# Minibinder variants against a type I restriction enzyme R protein domain

The target is a bacterial type I restriction enzyme R protein N-terminal domain-containing protein.

Target sequence: MPDMDILSQMIKGTALVQPEEEYGKPLVKLSEPQAPDSKATIRNLPANVMIIKVEAFRSPDDVFNGGNGECKRADYVIISAEKKCIIYIEMKRTKDGWNQIVKQLLGSQCFVKYCQEVGKGFWNQNEFLNGYKSRFISIGHTSIAKRKTRITRNAERHDTPDRAMKVDWPNYLQFNQLAGLGA

Starting minibinder: MYTDEQLVEEFKKLKKNLIKGEGEEEIFEIFSKLSEFSMTPSDQIIELVDAMDAEEAVKQYKEDDKIYKANQ

Structure prediction before any mutation:
């Protein structure tokens, strides 16, 4: 069974954000209810993508003590079998510190790893979500500060929570810019 | 992949559509194609196109895109 079919059986429809369409091209609109100005549209989605509202699930605070941030989760996860990519997205609130954002992204990575084990065990699919590239994104609403002519030349992948890509006030965001080229 | 001349043509279309406040579909189509080979955020390209003419914007874009690709 294809990975996206397993995900469709596993994840409740009430936990999903449905793609929309403009000009014949798929997109998704993301928001943060506690930060009304924190909105983003991601355009040119691949076919058969799933967008999960991770914040719609209860925090695991009935089970975890939470002192290390293990109850934290980011807002959204995007999964594409076509691109072999999982994108973790936190919609930054103005008061959120970087360490809190990193822990939220980590919590959502743990959620997807749990889903991966559920799919392997309950669908008997040993390769479920294996080999997917992870990308971590923090979307904010701070002013654009990059008017300098020089850009840092550090080669840094956005494949761990502490290296999340910082995106500010995105009006024209494209799926491939988050997933990375060569996926 | 675009030649420098093709990039200039696309950036001119971006600038024209942004000045008019029209052509949203063409803007998104341009960014759809650019996102196939560029890692420069589309909003950063908009800032270049707003700040300078298309030929200067393409030169700056090419330098910026090298940095964004190195940061992948």
């Amino acid at each position: 069974m294809p990975d996206m079919d397993i995900l469709s059986q596993m994840i409740k429809g009430t936990a999903l954000v449905q793609p929309e369409e403009e000009y014949g091209k798929p997109l998704v609109k993301l928001s943060e209810p506690q930060a009304p100005d924190s909105k983003a549209t991601i355009r040119n989605l691949p076919a058969n993508v799933m967008i999960i509202k991770v914040e719609a699930f209860r925090s695991p605070d009935d089970v975890f003590n939470g002192g290390n941030g293990e109850c934290k989760r980011a807002d959204y996860v995007i999964i594409s079998a076509e691109k072999k990519c999982i994108i973790y997205i936190e919609m930054k609130r103005t008061k959120d510190g970087w360490n809190q954002i990193v822990k939220q992204l980590l919590g959502s990575q743990c959620f997807v790893k749990y889903c991966q084990e559920v799919g392997k065990g309950f669908w008997n699919q040993n390769e479920f979500l294996n080999g997917y590239k992870s990308r971590f994104i923090s979307i904010g609403h701070t002013s654009i500060a990059k008017r300098k002519t020089r850009i840092t030349r550090n080669a840094e992948r956005h494949d761990t929570p502490d290296r999340a890509m910082k995106v500010d006030w995105p009006n024209y965001l494209q799926f491939n810019q988050l997933a990375g080229l060569g996926a | 992949m675009y030649t420098d001349e093709q990039l200039v043509e696309e950036f001119k279309k971006l600038k024209k559509n942004l000045i008019k406040g029209e052509g949203e579909e063409e803007i998104f189509e341009i960014f759809s194609k650019l996102s196939e080979f560029s890692m420069t955020p589309s909003d950063q390209i908009i800032e270049l196109v707003d700040a300078m003419d298309a030929e200067e914007a393409v030169k700056q874009y090419k330098e910026d895109d090298k940095i964004y690709k190195a940061n992948q």

All structures and binding effects described here are computed, not measured.

## Design 1: A70K

A70K, in the binder's fourth helix, leaves predicted binding about the same. The alanine only grazes target A155, and the longer lysine finds no lasting partner, so this position appears to contribute little. The starting sequence remains the working design.

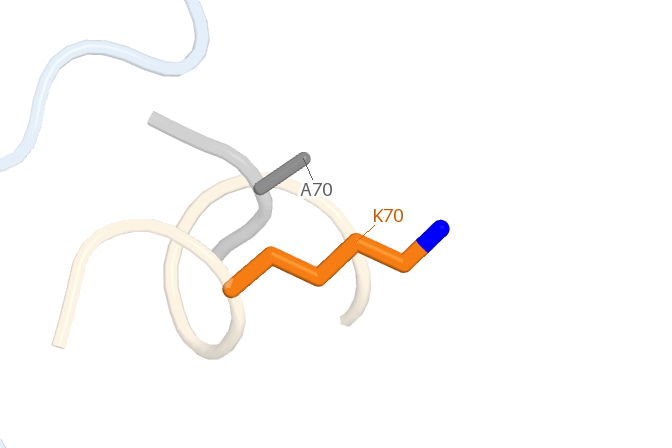
A70K, with the old side chain in gray and the new one in orange; target residues, blue in the close-ups, are too distant to appear here. Here and below, any dashes link polar atoms that lie close in one sampled model; some don't hold up in repeat predictions, and the text doesn't count them.

## Design 2: Y68W

Y68W, also in helix 4, gives a predicted gain. The tyrosine rests against target I151, whereas the tryptophan lies against target N154 and M165. Its larger ring may bury more surface, and methionine's flexible, sulfur-containing side chain is generally a good partner for an aromatic group. The mutation enters the working design.

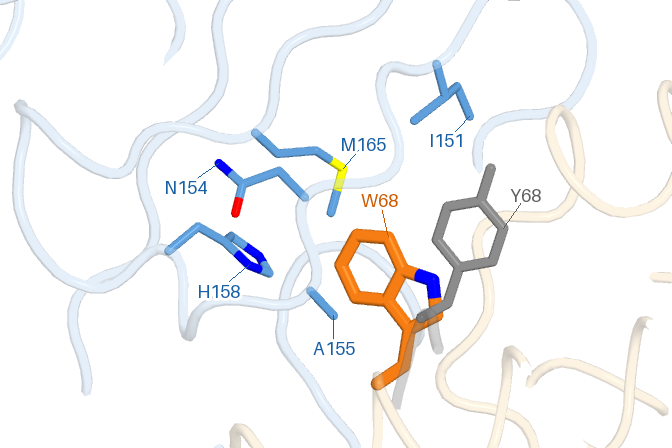
Y68W with target I151, N154, A155, H158 and M165.

## Design 3: Q44E

With Q44E in helix 3, the binder ranks far lower than the working design. The glutamine makes only marginal contact with target I151, and the variant cannot be placed reliably on the target. Glutamate is nearly the same size, so the added negative charge is a plausible cause, but the contacts do not explain so large a loss. Q44 stays.

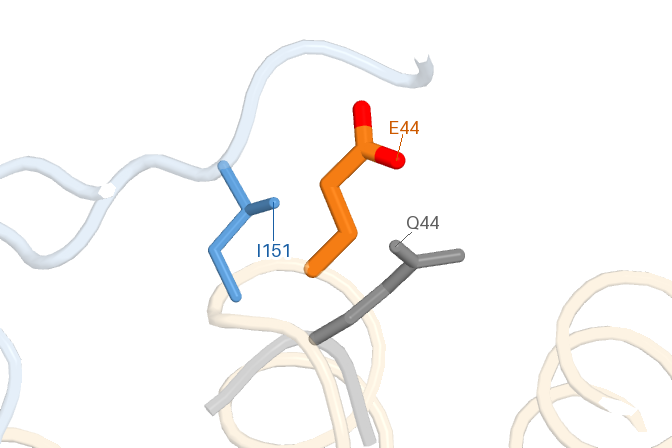
Q44E overlaid on the earlier design's pose, with target I151.

## Design 4: F28I and E47R

Combining F28I in helix 2 with E47R in helix 3 brings a large predicted gain. The isoleucine keeps the phenylalanine's partners, target Y23, R43 and Y172. At position 47, glutamate only skims target T149, R150 and I151, while arginine forms a salt bridge with target D168 and leans on W169. Binder I46 now also reaches target W169, and binder E24 loses both its contact with target Y23 and its proximity to the like-charged target E22.

The new charge pair is an attractive explanation, but the mutations arrive together and their shares cannot be separated. Both are carried forward.

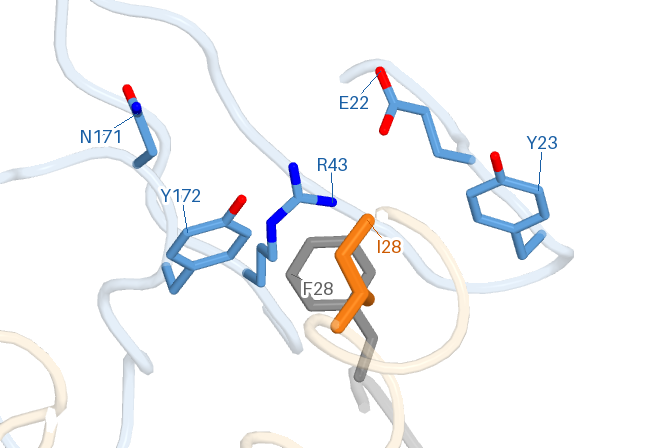
F28I with target E22, Y23, R43, N171 and Y172.

## Design 5: S42I

S42I, at the start of helix 3, causes a large predicted loss. The serine sits against target Y172 and hydrogen bonds to its backbone. Isoleucine touches target Y172 and Q177 but has no hydroxyl to make that bond. Binder E24 also loses its hold on target Y172, and binder M39 its contact with target Q177. A bulky nonpolar group probably fits poorly this close to the target's backbone, and the serine is retained.

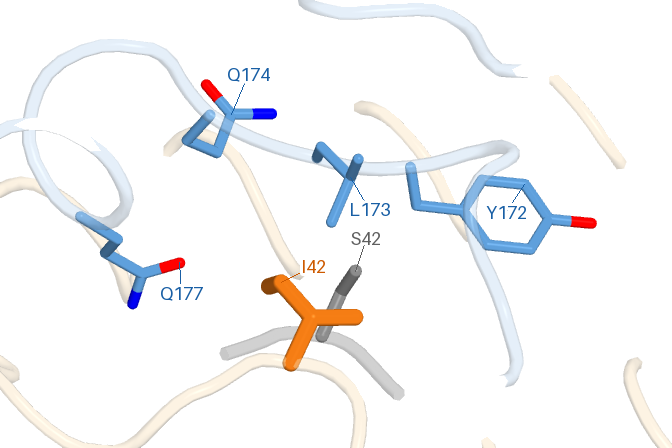
S42I with target Y172, L173, Q174 and Q177.

## Design 6: M39P

The M39P variant, altered in the loop between helices 2 and 3, ranks far lower. Methionine lies across target Q177, G180 and L181; with proline, no dependable binding arrangement emerges. Proline both shortens the side chain and constrains the backbone, and either change could spoil the loop's fit. The working design keeps M39.

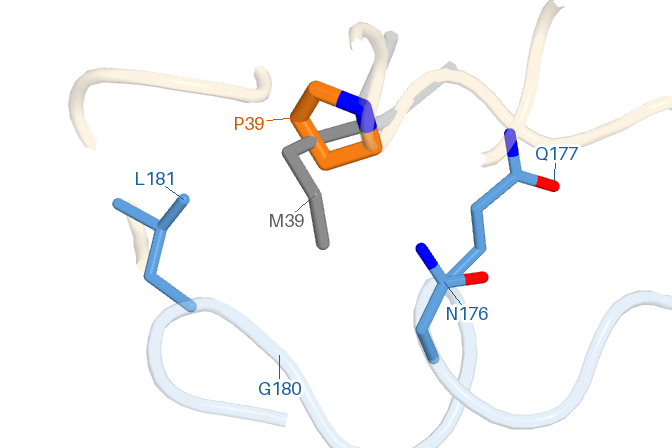
M39P overlaid on the earlier design's pose, with target N176, Q177, G180 and L181.

## Design 7: T40V

A large predicted loss follows from T40V, in the same loop. Both residues make a backbone hydrogen bond to target Q177, so the direct contact does not explain it. The differences lie elsewhere: binder E24 leaves target Y172 and sits near the negatively charged target E22, while binder S32 loses a hydrogen bond to target K25. Since valine resembles threonine in shape, the hydroxyl may help set the loop and, through it, helix 2. The mutation is dropped.

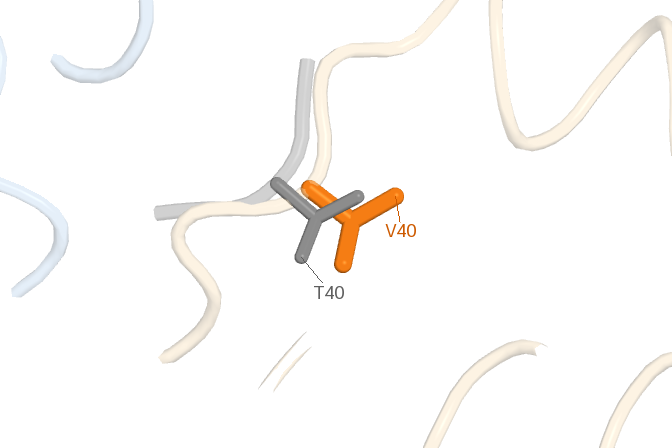
T40V, with no target residue near enough to be drawn.

## Design 8: A51E

A51E, in helix 3, ranks higher than the working design. Alanine has no persistent target contact, and glutamate only brushes target R147 and T149. Attraction to this basic target loop may help, although no salt bridge appears to support that reading. E51 is carried forward.

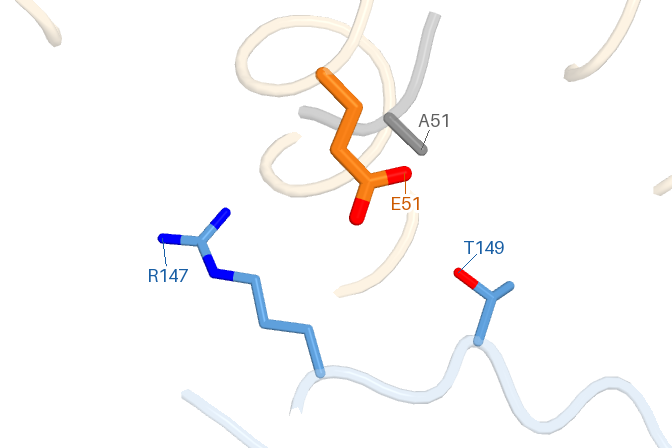
A51E with target R147 and T149.

## Design 9: Q6E and R47H

Together, Q6E in helix 1 and R47H in helix 3 produce a large predicted loss. Position 6 has no stable contact with the target in either form. At position 47, the salt bridge to target D168 gives way to a histidine resting against target K146. Binder D43 also draws away from target V167, D168 and W169.

Histidine is shorter than arginine and mostly uncharged at neutral pH, which makes R47H the likelier cause, though an effect of Q6E cannot be excluded. Neither is kept.

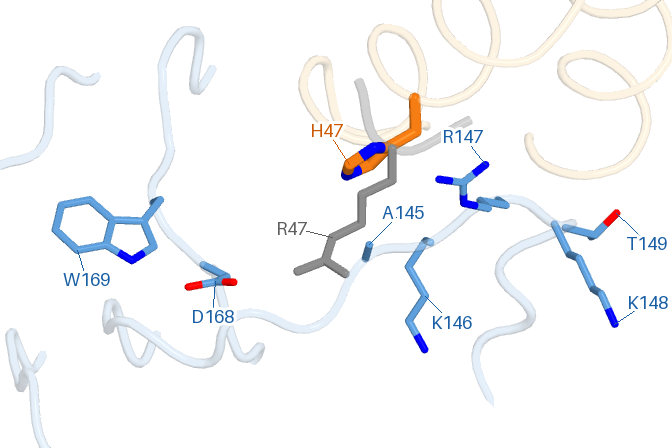
R47H with target A145 through T149, D168 and W169.

## Design 10: E25K

Reversing a charge in helix 2 with E25K yields a predicted gain. Both side chains lie against target Y23, and the new interaction is a distant one, a backbone hydrogen bond between binder N71 and target R135. Lysine may be better suited to the neighborhood of the acidic target E22, but the local contacts do not establish a reason. The mutation joins the working design.

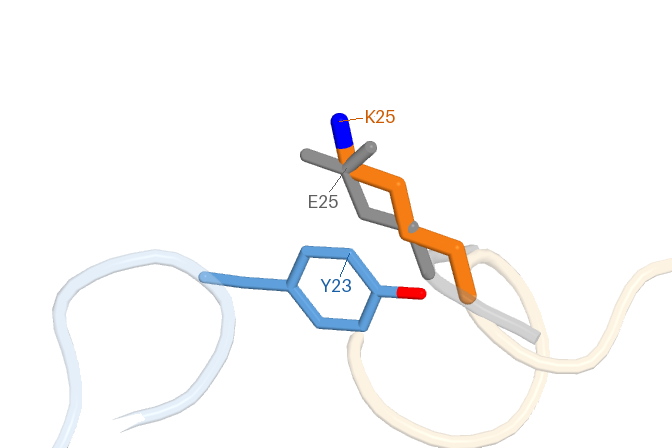
E25K with target Y23.

## Design 11: R47N

R47N, made alone in helix 3, ranks far lower. Arginine lies along target K148 and pairs with target D168; asparagine has only fleeting contact with target R147, K148 and T149. Other contacts shift too: binder S42 gains hydrogen bonding to target Q177 as binder S38 loses it, and binder E24 releases target Y172.

This design isolates position 47. In agreement with the histidine variant, it suggests that the site needs both reach and positive charge. R47 stays.

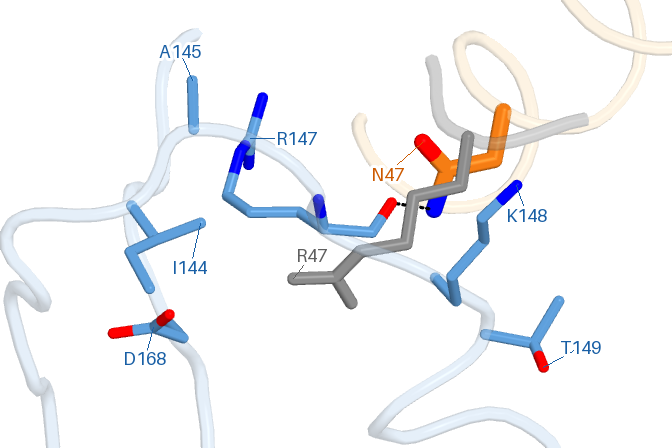
R47N with target I144, A145, R147, K148, T149 and D168.

## Design 12: M52R

In the loop after helix 3, M52R leads to a large predicted loss. Methionine has no regular target partner, yet the arginine variant's position on the target becomes uncertain, so lost contacts offer no explanation. The methionine may support the binder's own fold, or arginine may be repelled by the basic loop around target R150. The working design is unchanged.

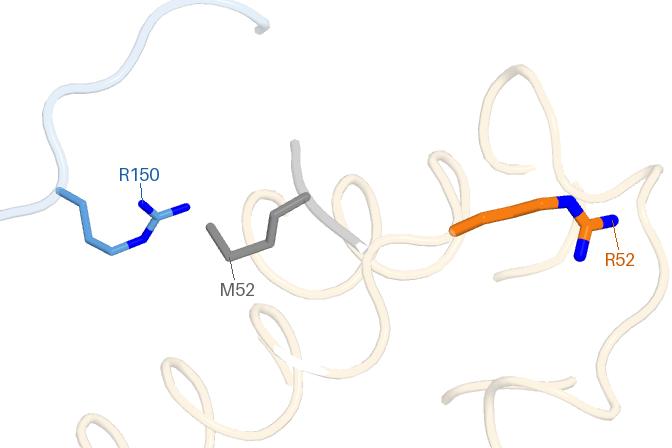
M52R overlaid on the earlier design's pose, with target R150.

## Design 13: E24Y

The design with E24Y in helix 2 ranks far lower. Glutamate both touches target Y172 and hydrogen bonds to it, whereas the tyrosine variant gives no trustworthy complex. A carboxylate is a good acceptor for a tyrosine hydroxyl, and a bulky neutral ring may be unable to reproduce that geometry. E24 is retained.

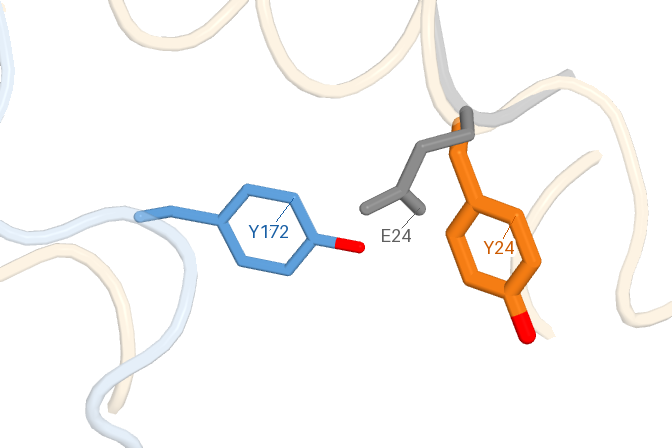
E24Y overlaid on the earlier design's pose, with target Y172.

## Design 14: M39D

M39D, in the loop joining helices 2 and 3, gives a large predicted loss. In the working design, methionine covers target Q177, G180, L181 and G182; with aspartate, the binder has no well-defined placement. A short, charged group is costly to bury against leucine and glycine. Since proline also fares poorly here, the simplest inference is that this patch favors a long, flexible, nonpolar side chain. The mutation is set aside.

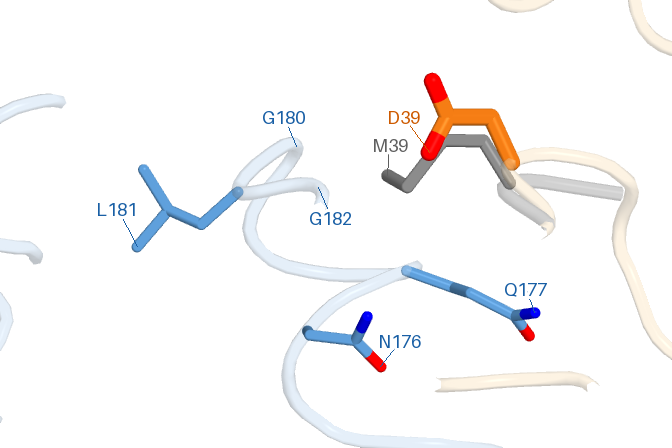
M39D overlaid on the earlier design's pose, with target N176, Q177, G180, L181 and G182.

## Design 15: S35Y

After S35Y in helix 2, the binder ranks far lower. Serine fits against target Q174 and makes a backbone hydrogen bond to target N176. Tyrosine still meets Q174 but hydrogen bonds to target Q177 instead. Meanwhile, binder E24 and S38 lose their hydrogen bonds to target Y172 and Q177, respectively. The large ring probably makes its own bond at the expense of the surrounding fit, and S35 stays.

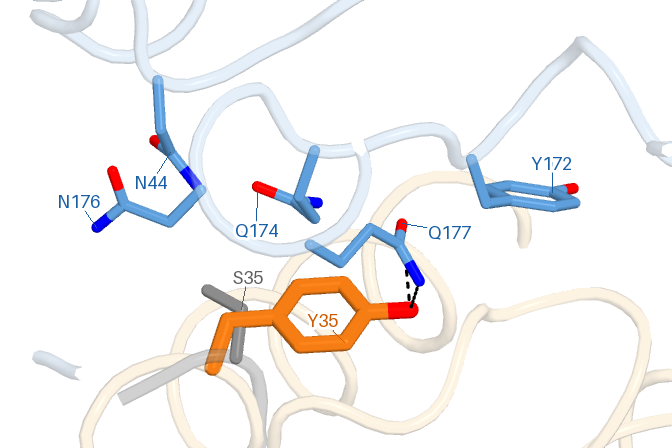
S35Y with target N44, Y172, Q174, N176 and Q177.

## Design 16: S35A and S42T

Pairing S35A in helix 2 with S42T in helix 3 results in a predicted loss. The local contacts survive: alanine still engages target Q174 and N176, and threonine preserves the hydrogen bond to the backbone of target Y172. However, that tyrosine loses its hydrogen bond with binder E24 and its contact with binder I46. Farther away, binder W68 gains contact with target A155, while binder N71 loses its bond to target R135.

Threonine's extra methyl group or alanine's missing hydroxyl could nudge the interface, and this design cannot distinguish them. Neither mutation is adopted.

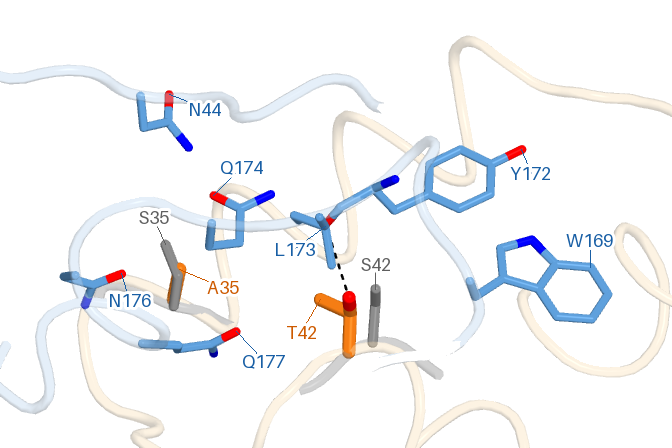
S35A and S42T with target N44, W169, Y172, L173, Q174, N176 and Q177.

## The final design: E25K, F28I, E47R, A51E and Y68W

Design 10 is the best of the series and ranks far higher than the starting minibinder. Its interface is predicted with confidence.

Final sequence: MYTDEQLVEEFKKLKKNLIKGEGEKEIIEIFSKLSEFSMTPSDQIIRLVDEMDAEEAVKQYKEDDKIWKANQ

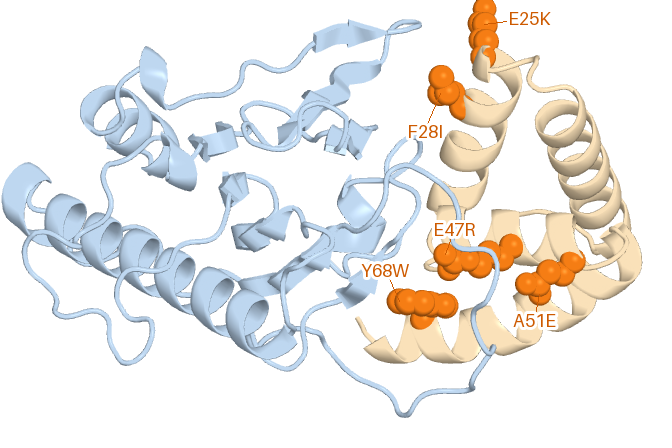
The final complex, with the target in pale blue, the binder in pale orange and the side chains that differ from the start as orange spheres.

## What this target wants from a binder

The predictions favor a binder that surrounds target Y172. Binder I27, I28, F31 and I46 supply nonpolar surface, E24 provides a hydrogen bond, and the small S42 bonds to the tyrosine's backbone. Nearby, target D168 calls for a long, positively charged side chain at binder position 47, where arginine far outranks asparagine.

Along target Q174 to G182, the preferred binder residues are a small serine at 35, a flexible, nonpolar methionine at 39 and threonine at 40. Tryptophan at 68, against target M165, adds a predicted gain. So do lysine at binder position 25 and glutamate at 51, for less certain reasons.

The predictions disfavor bulky residues at binder positions 35 and 42, proline or aspartate at 39, tyrosine at 24 and shorter, neutral side chains at 47. They also argue against T40V, Q44E and M52R, each of which brings a large predicted loss even though the original side chain has little or no contact with the target.